Biochemist: The target is a pyocin activator PrtN family protein from Vibrionaceae: MNTAFALAFRFGSTVVPLKDVSEEFLGITPKTANSRANAGDLEIPVFQLRESTKSPYLVKIEDLAFYIDDCHRKAKAEWQSADPSREFFGQA

The starting design is an 83-residue minibinder: ESPHWQALERAEPSRAFMRNMFRFVLAVERGPAGEAEARAALAQMTPEELELVRILLPEIFEDDPRALRRVQRLLREERRRRQ

Co-folded model of the target and the binder:
Amino acid sequence: MNTAFALAFRFGSTVVPLKDVSEEFLGITPKTANSRANAGDLEIPVFQLRESTKSPYLVKIEDLAFYIDDCHRKAKAEWQSADPSREFFGQA
Amino acid sequence: ESPHWQALERAEPSRAFMRNMFRFVLAVERGPAGEAEARAALAQMTPEELELVRILLPEIFEDDPRALRRVQRLLREERRRRQ
């Protein structure tokens, strides 16, 4: 199943607050996530609808999905390279 | 950018639709054991929502052709039931 659609149906939206995804997908608290967003130091793009200190940071689901898929691709490639018997895992 | 993803965004679907879609895709992943719940989820959708589902299914299940054929059959059967 396509990651972006699965996440969008799960969250009920194509855009979600950073605080709702930071712990599960980034492994950091909402407070830490906000600090890193302020510093431009997150692995995914975030944005605000208004440039205000009280505006929540938001994430587009498609960017979160890309991050997840990219991390998976890298991890799978490394896992496969560690053992030649894994070269064709999940194929045919 | 995917034209099917853009179609979802432009439709501005209700939370009820998104919840029903979540129920539907989870039920489909359970295979035959989830078929009754998958049908129940489709039955809760409006005709307009079913058309959006029809448009999105090929990309939602792009990596699983067997699941795609099953869900397309379920959708056809639901539309036929409503006639």
């Amino acid at each position: 199943m396509n990651t972006a659609f699965a996440l969008a149906f799960r969250f009920g939206s194509t855009v979600v607050p950073l605080k709702d995804v930071s712990e599960e997908f980034l492994g950091i608290t909402p407070k830490t996530a906000n600090s890193r967003a302020n510093a431009g130091d997150l692995e995914i793009p975030v944005f605000q609808l208004r440039e205000s200190t009280k505006s929540p940071y938001l994430v587009k689901i498609e960017d979160l999905a890309f991050y997840i898929d990219d991390c998976h691709r890298k991890a799978k490639a490394e896992w496969q390279s560690a053992d030649p018997s894994r070269e064709f895992f999940g194929q045919a | 950018e995917s034209p099917h993803w853009q179609a979802l965004e432009r439709a501005e679907p209700s939370r009820a639709f998104m919840r029903n879609m979540f129920r539907f895709v989870l039920a489909v992943e359970r295979g035959p054991a989830g078929e009754a719940e998958a049908r129940a989820a489709l039955a809760q959708m409006t005709p307009e929502e079913l058309e959006l589902v029809r448009i999105l299914l090929p990309e939602i299940f792009e990596d699983d052709p067997r699941a795609l054929r099953r869900v397309q059959r379920l959708l056809r059967e639901e539309r036929r039931r409503r006639q």

Where do they meet?

Structural biologist: Every structure and binding effect we discuss is computed, not measured. The site centres on a hydrophobic helical face of the target, formed by Ala4, Phe5, Ala8 and Phe9, with Met1 nearby. The binder's first helix puts Trp5 and Leu8 against it, while binder Glu9 pairs with target Lys60. The second helix covers target Phe9, and the fourth meets target Phe5 and the start of the target chain.

Biochemist: Call the best design so far the parent. In the first round, is the variant with V25L and I60V going to bind the target worse?

Structural biologist: No, about equally in the prediction, so the parent stays. Binder Leu25 touches target Met1 and Phe9, as valine does. Binder Val60 keeps isoleucine's backbone hydrogen bond with target Asn2 and its contact with Phe5, but loses Met1 and Phe9.

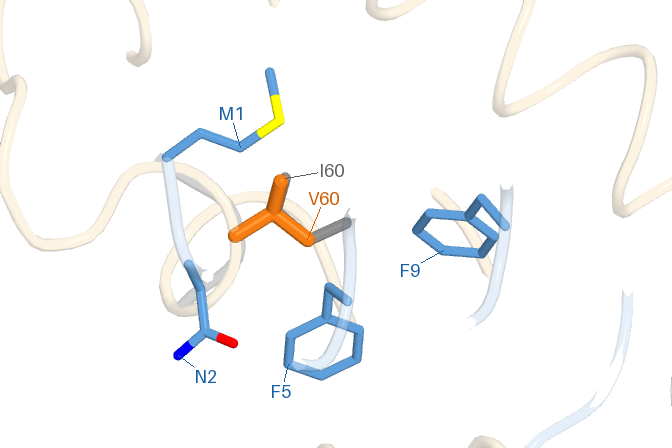
I60V beside target Met1, Asn2, Phe5 and Phe9, with the old side chain gray, the new one orange and target residues blue. Dashes in these pictures mark polar contacts in a single prediction; the text counts only contacts that most of the models share.

Biochemist: Would you expect F22W with L56V to help this binder engage the target?

Structural biologist: No, predicted engagement seems unaffected, and neither is kept. In the second helix, Trp22 adds target Ala6 to phenylalanine's contacts with Phe9 and Arg10. In the fourth, Val56 still meets target Phe5. Binder Arg15 also gains a hydrogen bond to the target's Phe11 backbone, and binder Met18 reaches target Ser13, so extra contacts need not improve a design.

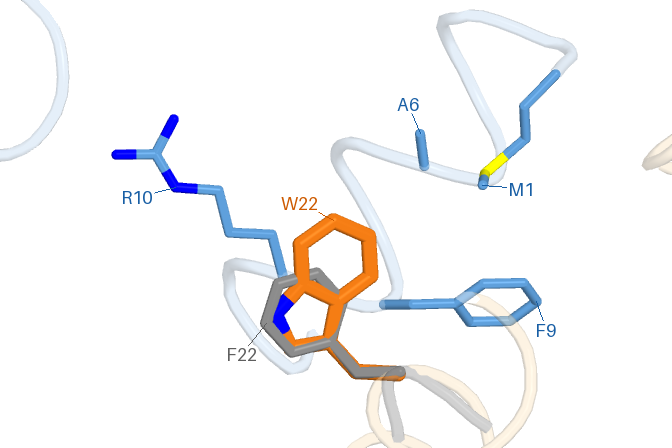
F22W with target Met1, Ala6, Phe9 and Arg10.

Biochemist: Would ordering I60V alone give me a better binder than I have now?

Structural biologist: Yes, a better binder is predicted, and it becomes the parent. Here Val60, in the fourth helix, retains isoleucine's contacts with target Met1, Phe5 and Phe9 and the backbone bond with Asn2. The smaller branched side chain may fit more comfortably, but the contacts don't explain the gain.

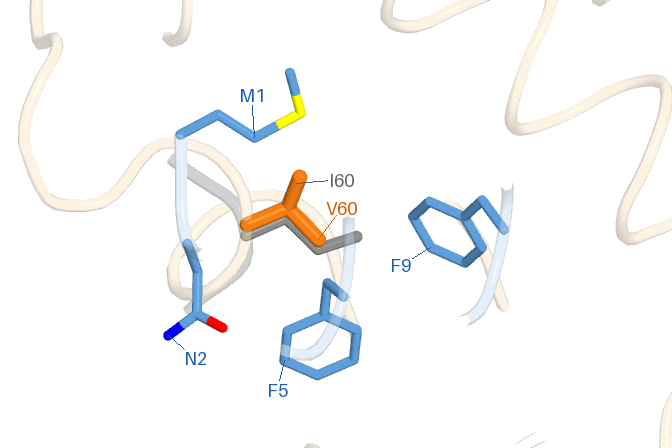
I60V among target Met1, Asn2, Phe5 and Phe9.

Biochemist: Is the W5V variant going to bind worse?

Structural biologist: Yes, far worse by prediction. Binder Trp5 lies against target Ala4, Phe5, Ala8, Thr14, Ile61 and Glu62, and hydrogen-bonds to that glutamate. With valine, no reliable complex emerges, probably because it can neither span that surface nor donate the bond.

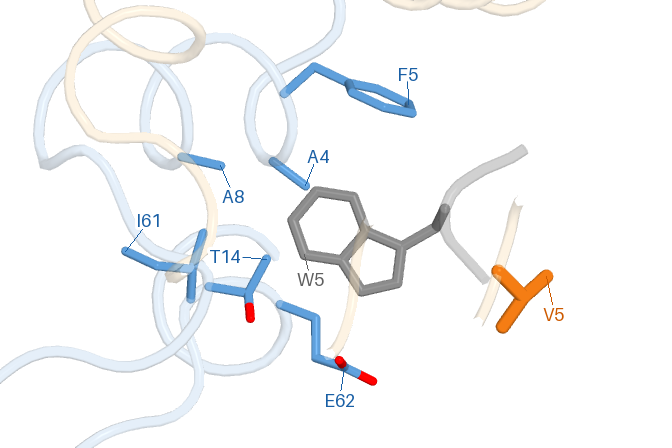
W5V overlaid on the parent's pose, with target Ala4, Phe5, Ala8, Thr14, Ile61 and Glu62.

Biochemist: Would you expect W5F to help?

Structural biologist: No, it should hinder engagement severely, and the binder can't be placed with confidence. Phenylalanine is smaller than tryptophan and has no ring NH for target Glu62, which suggests that being aromatic isn't enough here.

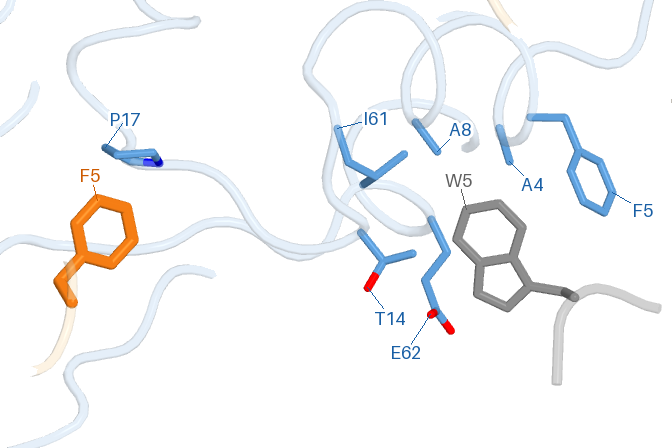
W5F on the parent's pose, near target Phe5, Thr14, Pro17, Ile61 and Glu62.

Biochemist: Would ordering E59L get me a better binder?

Structural biologist: No, a far worse one is predicted. Glu59, in the binder's fourth helix, rests against target Phe5. Leucine might seem a natural partner for that ring, yet the variant has no dependable pose. Perhaps this position needs a polar tip, though the contact alone doesn't tell us.

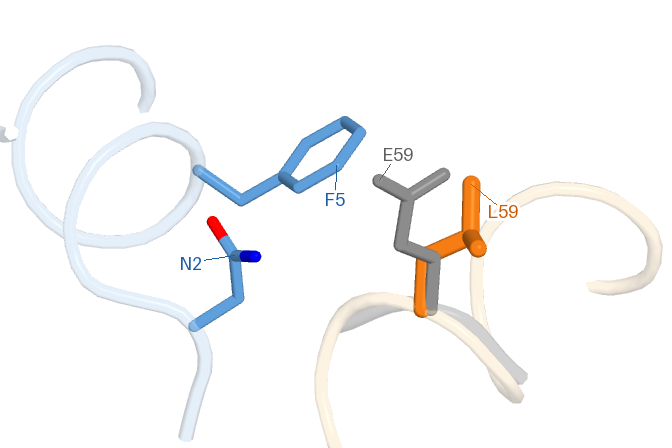
E59L on the parent's pose, beside target Asn2 and Phe5.

Biochemist: Is W5L going to weaken binding?

Structural biologist: Yes, predicted binding is much worse, with no trustworthy placement. Leucine is hydrophobic, but presumably can't replace the broad, flat ring that bridges target Phe5, Thr14 and Ile61, and its side chain offers Glu62 no hydrogen bond.

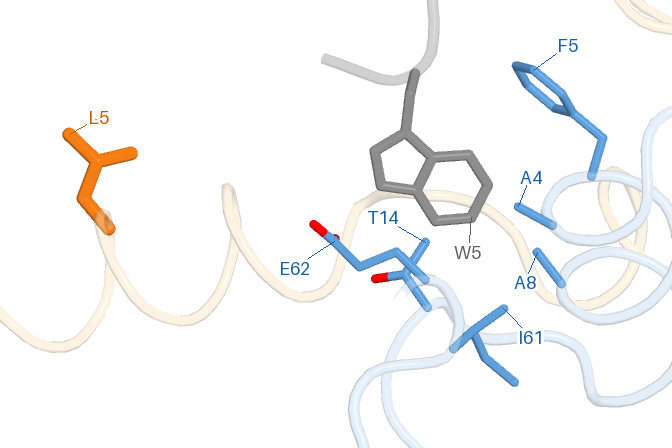
W5L on the parent's pose, among target Ala4, Phe5, Ala8, Thr14, Ile61 and Glu62.

Biochemist: Should E9D help the binder engage?

Structural biologist: No, it is expected to hinder engagement greatly. Glu9, in the first helix, touches target Thr14 and forms a salt bridge with Lys60, close to the like-charged Glu62. With aspartate the pose is uncertain. It keeps the charge but is a carbon shorter, so reach may matter.

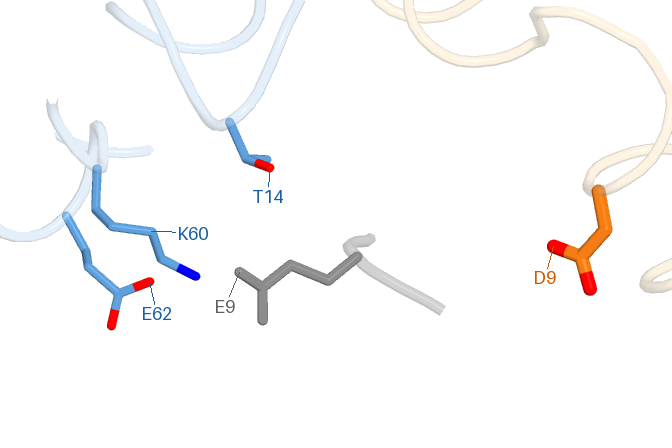
E9D on the parent's pose, with target Thr14, Lys60 and Glu62.

Biochemist: Would ordering L8M with V60W improve on the parent?

Structural biologist: No, the prediction is a far worse binder, without a credible complex. In the parent, Leu8 contacts target Phe5 and Thr14, and Val60 sits backbone to backbone with target Asn2. Tryptophan could crowd that close approach, but I can't separate its effect from methionine's.

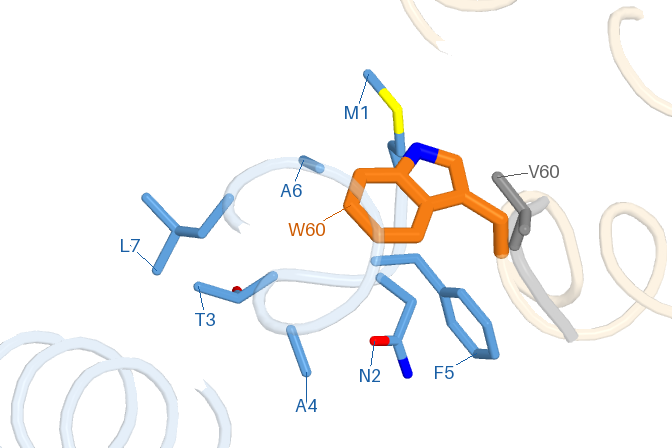
V60W on the parent's pose, beside target residues Met1 through Leu7.

Biochemist: Is the variant with H4Y and E9Q going to bind worse?

Structural biologist: Yes, far worse as modelled, and its placement is unresolved. Binder His4, in the first helix, only grazes target Phe5. Glutamine at binder position 9 keeps glutamate's length but lacks the charge for target Lys60. That is a plausible cause, although the tyrosine may contribute.

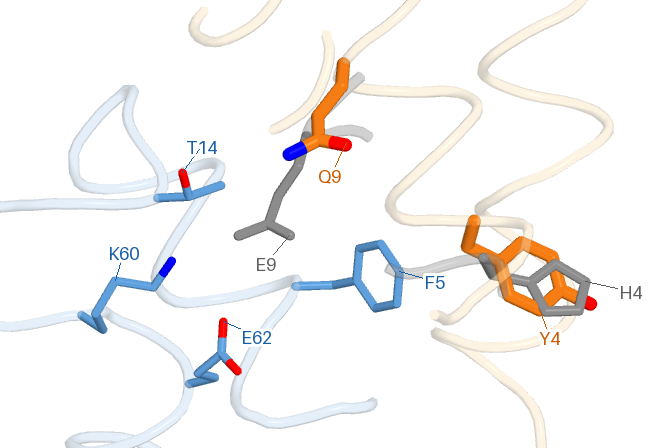
E9Q and H4Y on the parent's pose, with target Phe5, Thr14, Lys60 and Glu62.

Biochemist: Would you expect W5H with V25L to help?

Structural biologist: No, they should hinder engagement, and no reliable pose shows the new contacts. Histidine has a ring NH but covers less surface than tryptophan, while leucine adds bulk where binder Val25 meets target Met1 and Phe9. The earlier rounds make losing Trp5 the likelier cause, though this pair doesn't isolate it.

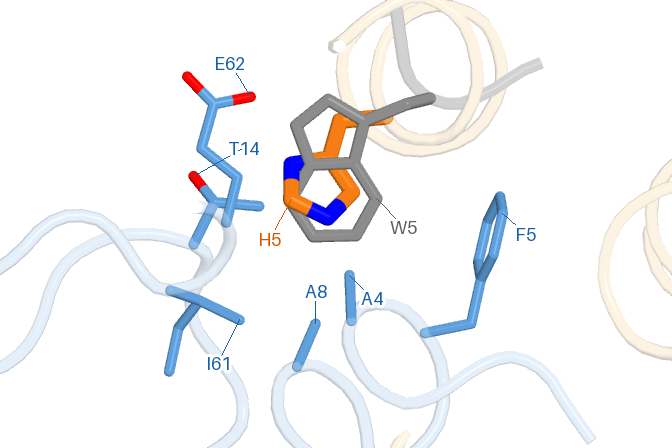
W5H with target Ala4, Phe5, Ala8, Thr14, Ile61 and Glu62.

Biochemist: Would ordering F22Y give me a better binder?

Structural biologist: Yes, a better one by prediction, so the parent now carries F22Y and I60V. Like phenylalanine, binder Tyr22 lies against target Phe9 and Arg10. A ring with a polar edge may suit a spot between an aromatic and a charged residue, but no new hydrogen bond appears to account for it.

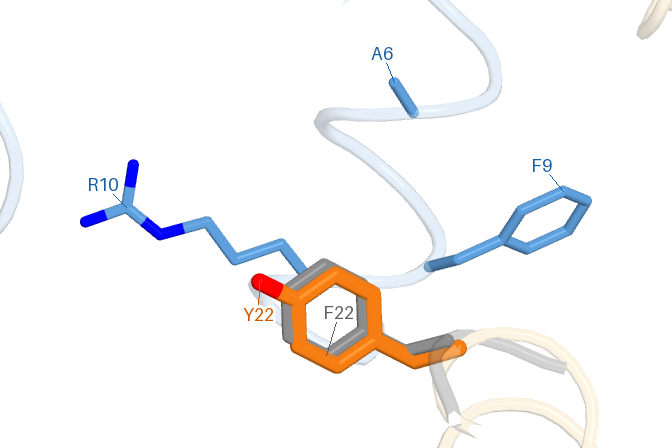
F22Y beside target Ala6, Phe9 and Arg10.

Biochemist: Is E9K with M21H going to bind worse?

Structural biologist: Yes, the computed loss is large, with no convincing pose. Lysine puts a positive charge where binder Glu9 pairs with target Lys60. Histidine puts a polar ring where Met21, in the binder's second helix, touches target Phe9. Either mutation could do harm.

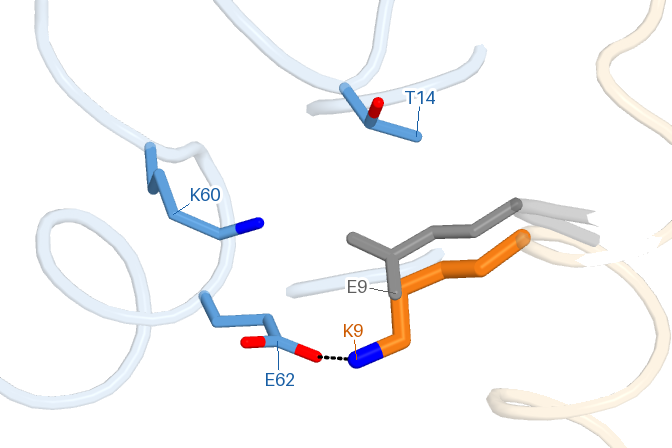
E9K near target Thr14, Lys60 and Glu62.

Biochemist: Would you expect L56M to help engagement?

Structural biologist: No, it should hinder it, so leucine stays. Binder Leu56 contacts target Phe5, and methionine reaches both Phe5 and Phe9. The added contact doesn't explain the loss, though holding a more flexible side chain in place may carry a cost.

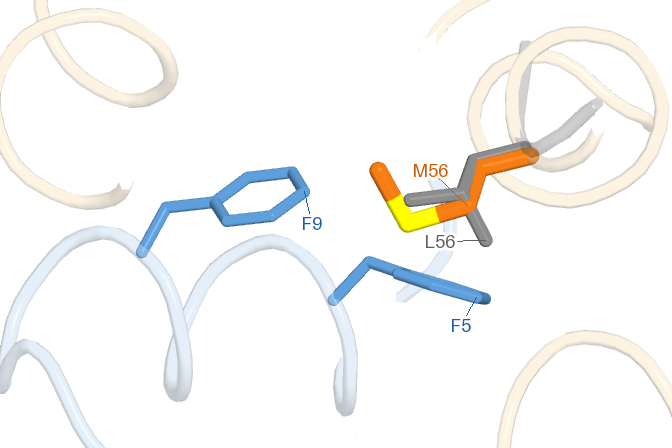
L56M against target Phe5 and Phe9.

Biochemist: Would W5Y be a better binder to order?

Structural biologist: No, it is predicted to be worse. Binder Tyr5 keeps target Ala4, Phe5 and Ala8, but gives up Thr14, Ile61 and Glu62, including the hydrogen bond. It seems to fill only part of tryptophan's site.

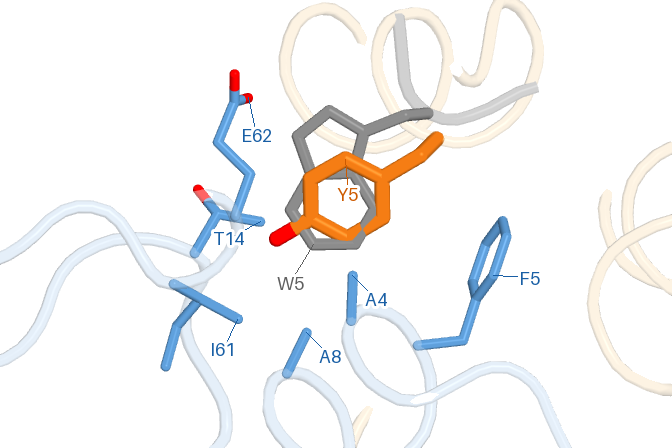
W5Y with target Ala4, Phe5, Ala8, Thr14, Ile61 and Glu62.

Biochemist: Is the variant with E1S and Y22W going to bind worse?

Structural biologist: No, better in the prediction, and both pass into the parent. At the binder's N-terminus, Glu1 sits near target Glu62, a like charge, whereas neutral Ser1 just brushes it. Binder Trp22 keeps target Phe9 and Arg10 and adds Ala6. Less repulsion, broader packing or both could be responsible.

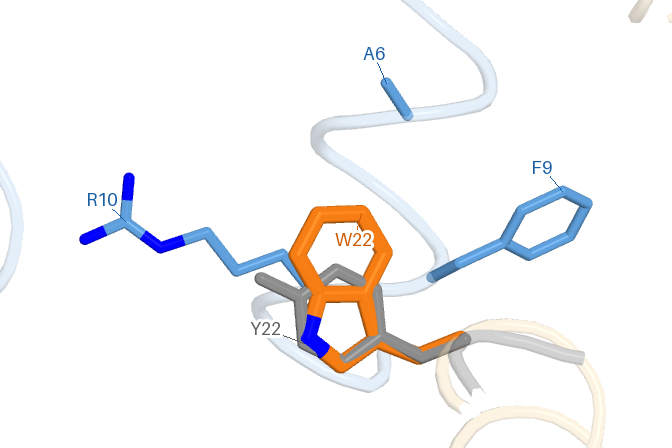
Y22W beside target Ala6, Phe9 and Arg10.

Biochemist: Would you expect R15Y to help?

Structural biologist: No, it should hinder engagement badly, leaving no dependable pose. Arg15, in the binder's second helix, only skims target Phe11 and Gly12, so its contacts don't explain a loss this large. Its charge or flexibility might matter.

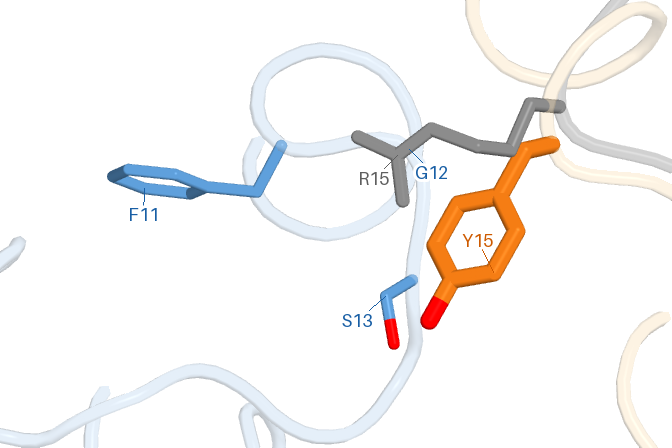
R15Y near target Phe11, Gly12 and Ser13.

Biochemist: Which design comes out best overall?

Structural biologist: The one carrying E1S, F22W and I60V. It is predicted to bind far better than the start, with a confidently modelled interface. Its sequence is: SSPHWQALERAEPSRAFMRNMWRFVLAVERGPAGEAEARAALAQMTPEELELVRILLPEVFEDDPRALRRVQRLLREERRRRQ

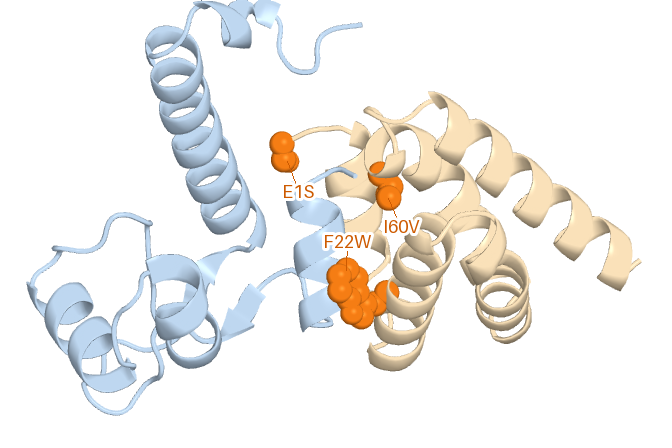
The whole final complex, with the target pale blue, the binder pale orange and side chains that differ from the start as orange spheres.

Biochemist: So what does this target want from a binder?

Structural biologist: The predictions favor tryptophan at binder position 5, spanning the target surface from Phe5 to Ile61 and hydrogen-bonding to Glu62. They also favor glutamate at binder position 9, apparently for both its reach and its charge opposite target Lys60.

Around target Phe5 and Phe9, they favor hydrophobic cover from binder Leu8, Met18, Met21, Val25, Leu56 and Val60, with target Asn2 hydrogen-bonded to the Val60 backbone and to the binder's own Glu62. Binder position 22 suits a large aromatic. Tyrosine improves on phenylalanine by itself, while tryptophan comes out ahead only in a pair that also removes the negative charge at position 1.

They argue against replacing binder Trp5, even with another aromatic, and against shortening Glu9. Neutralizing or reversing that charge, or putting tryptophan at position 60, also looks risky, though that evidence comes from paired mutations. Leucine at 59, methionine at 56 and tyrosine at 15 are all disfavored, so a residue with little contact is not necessarily free to change.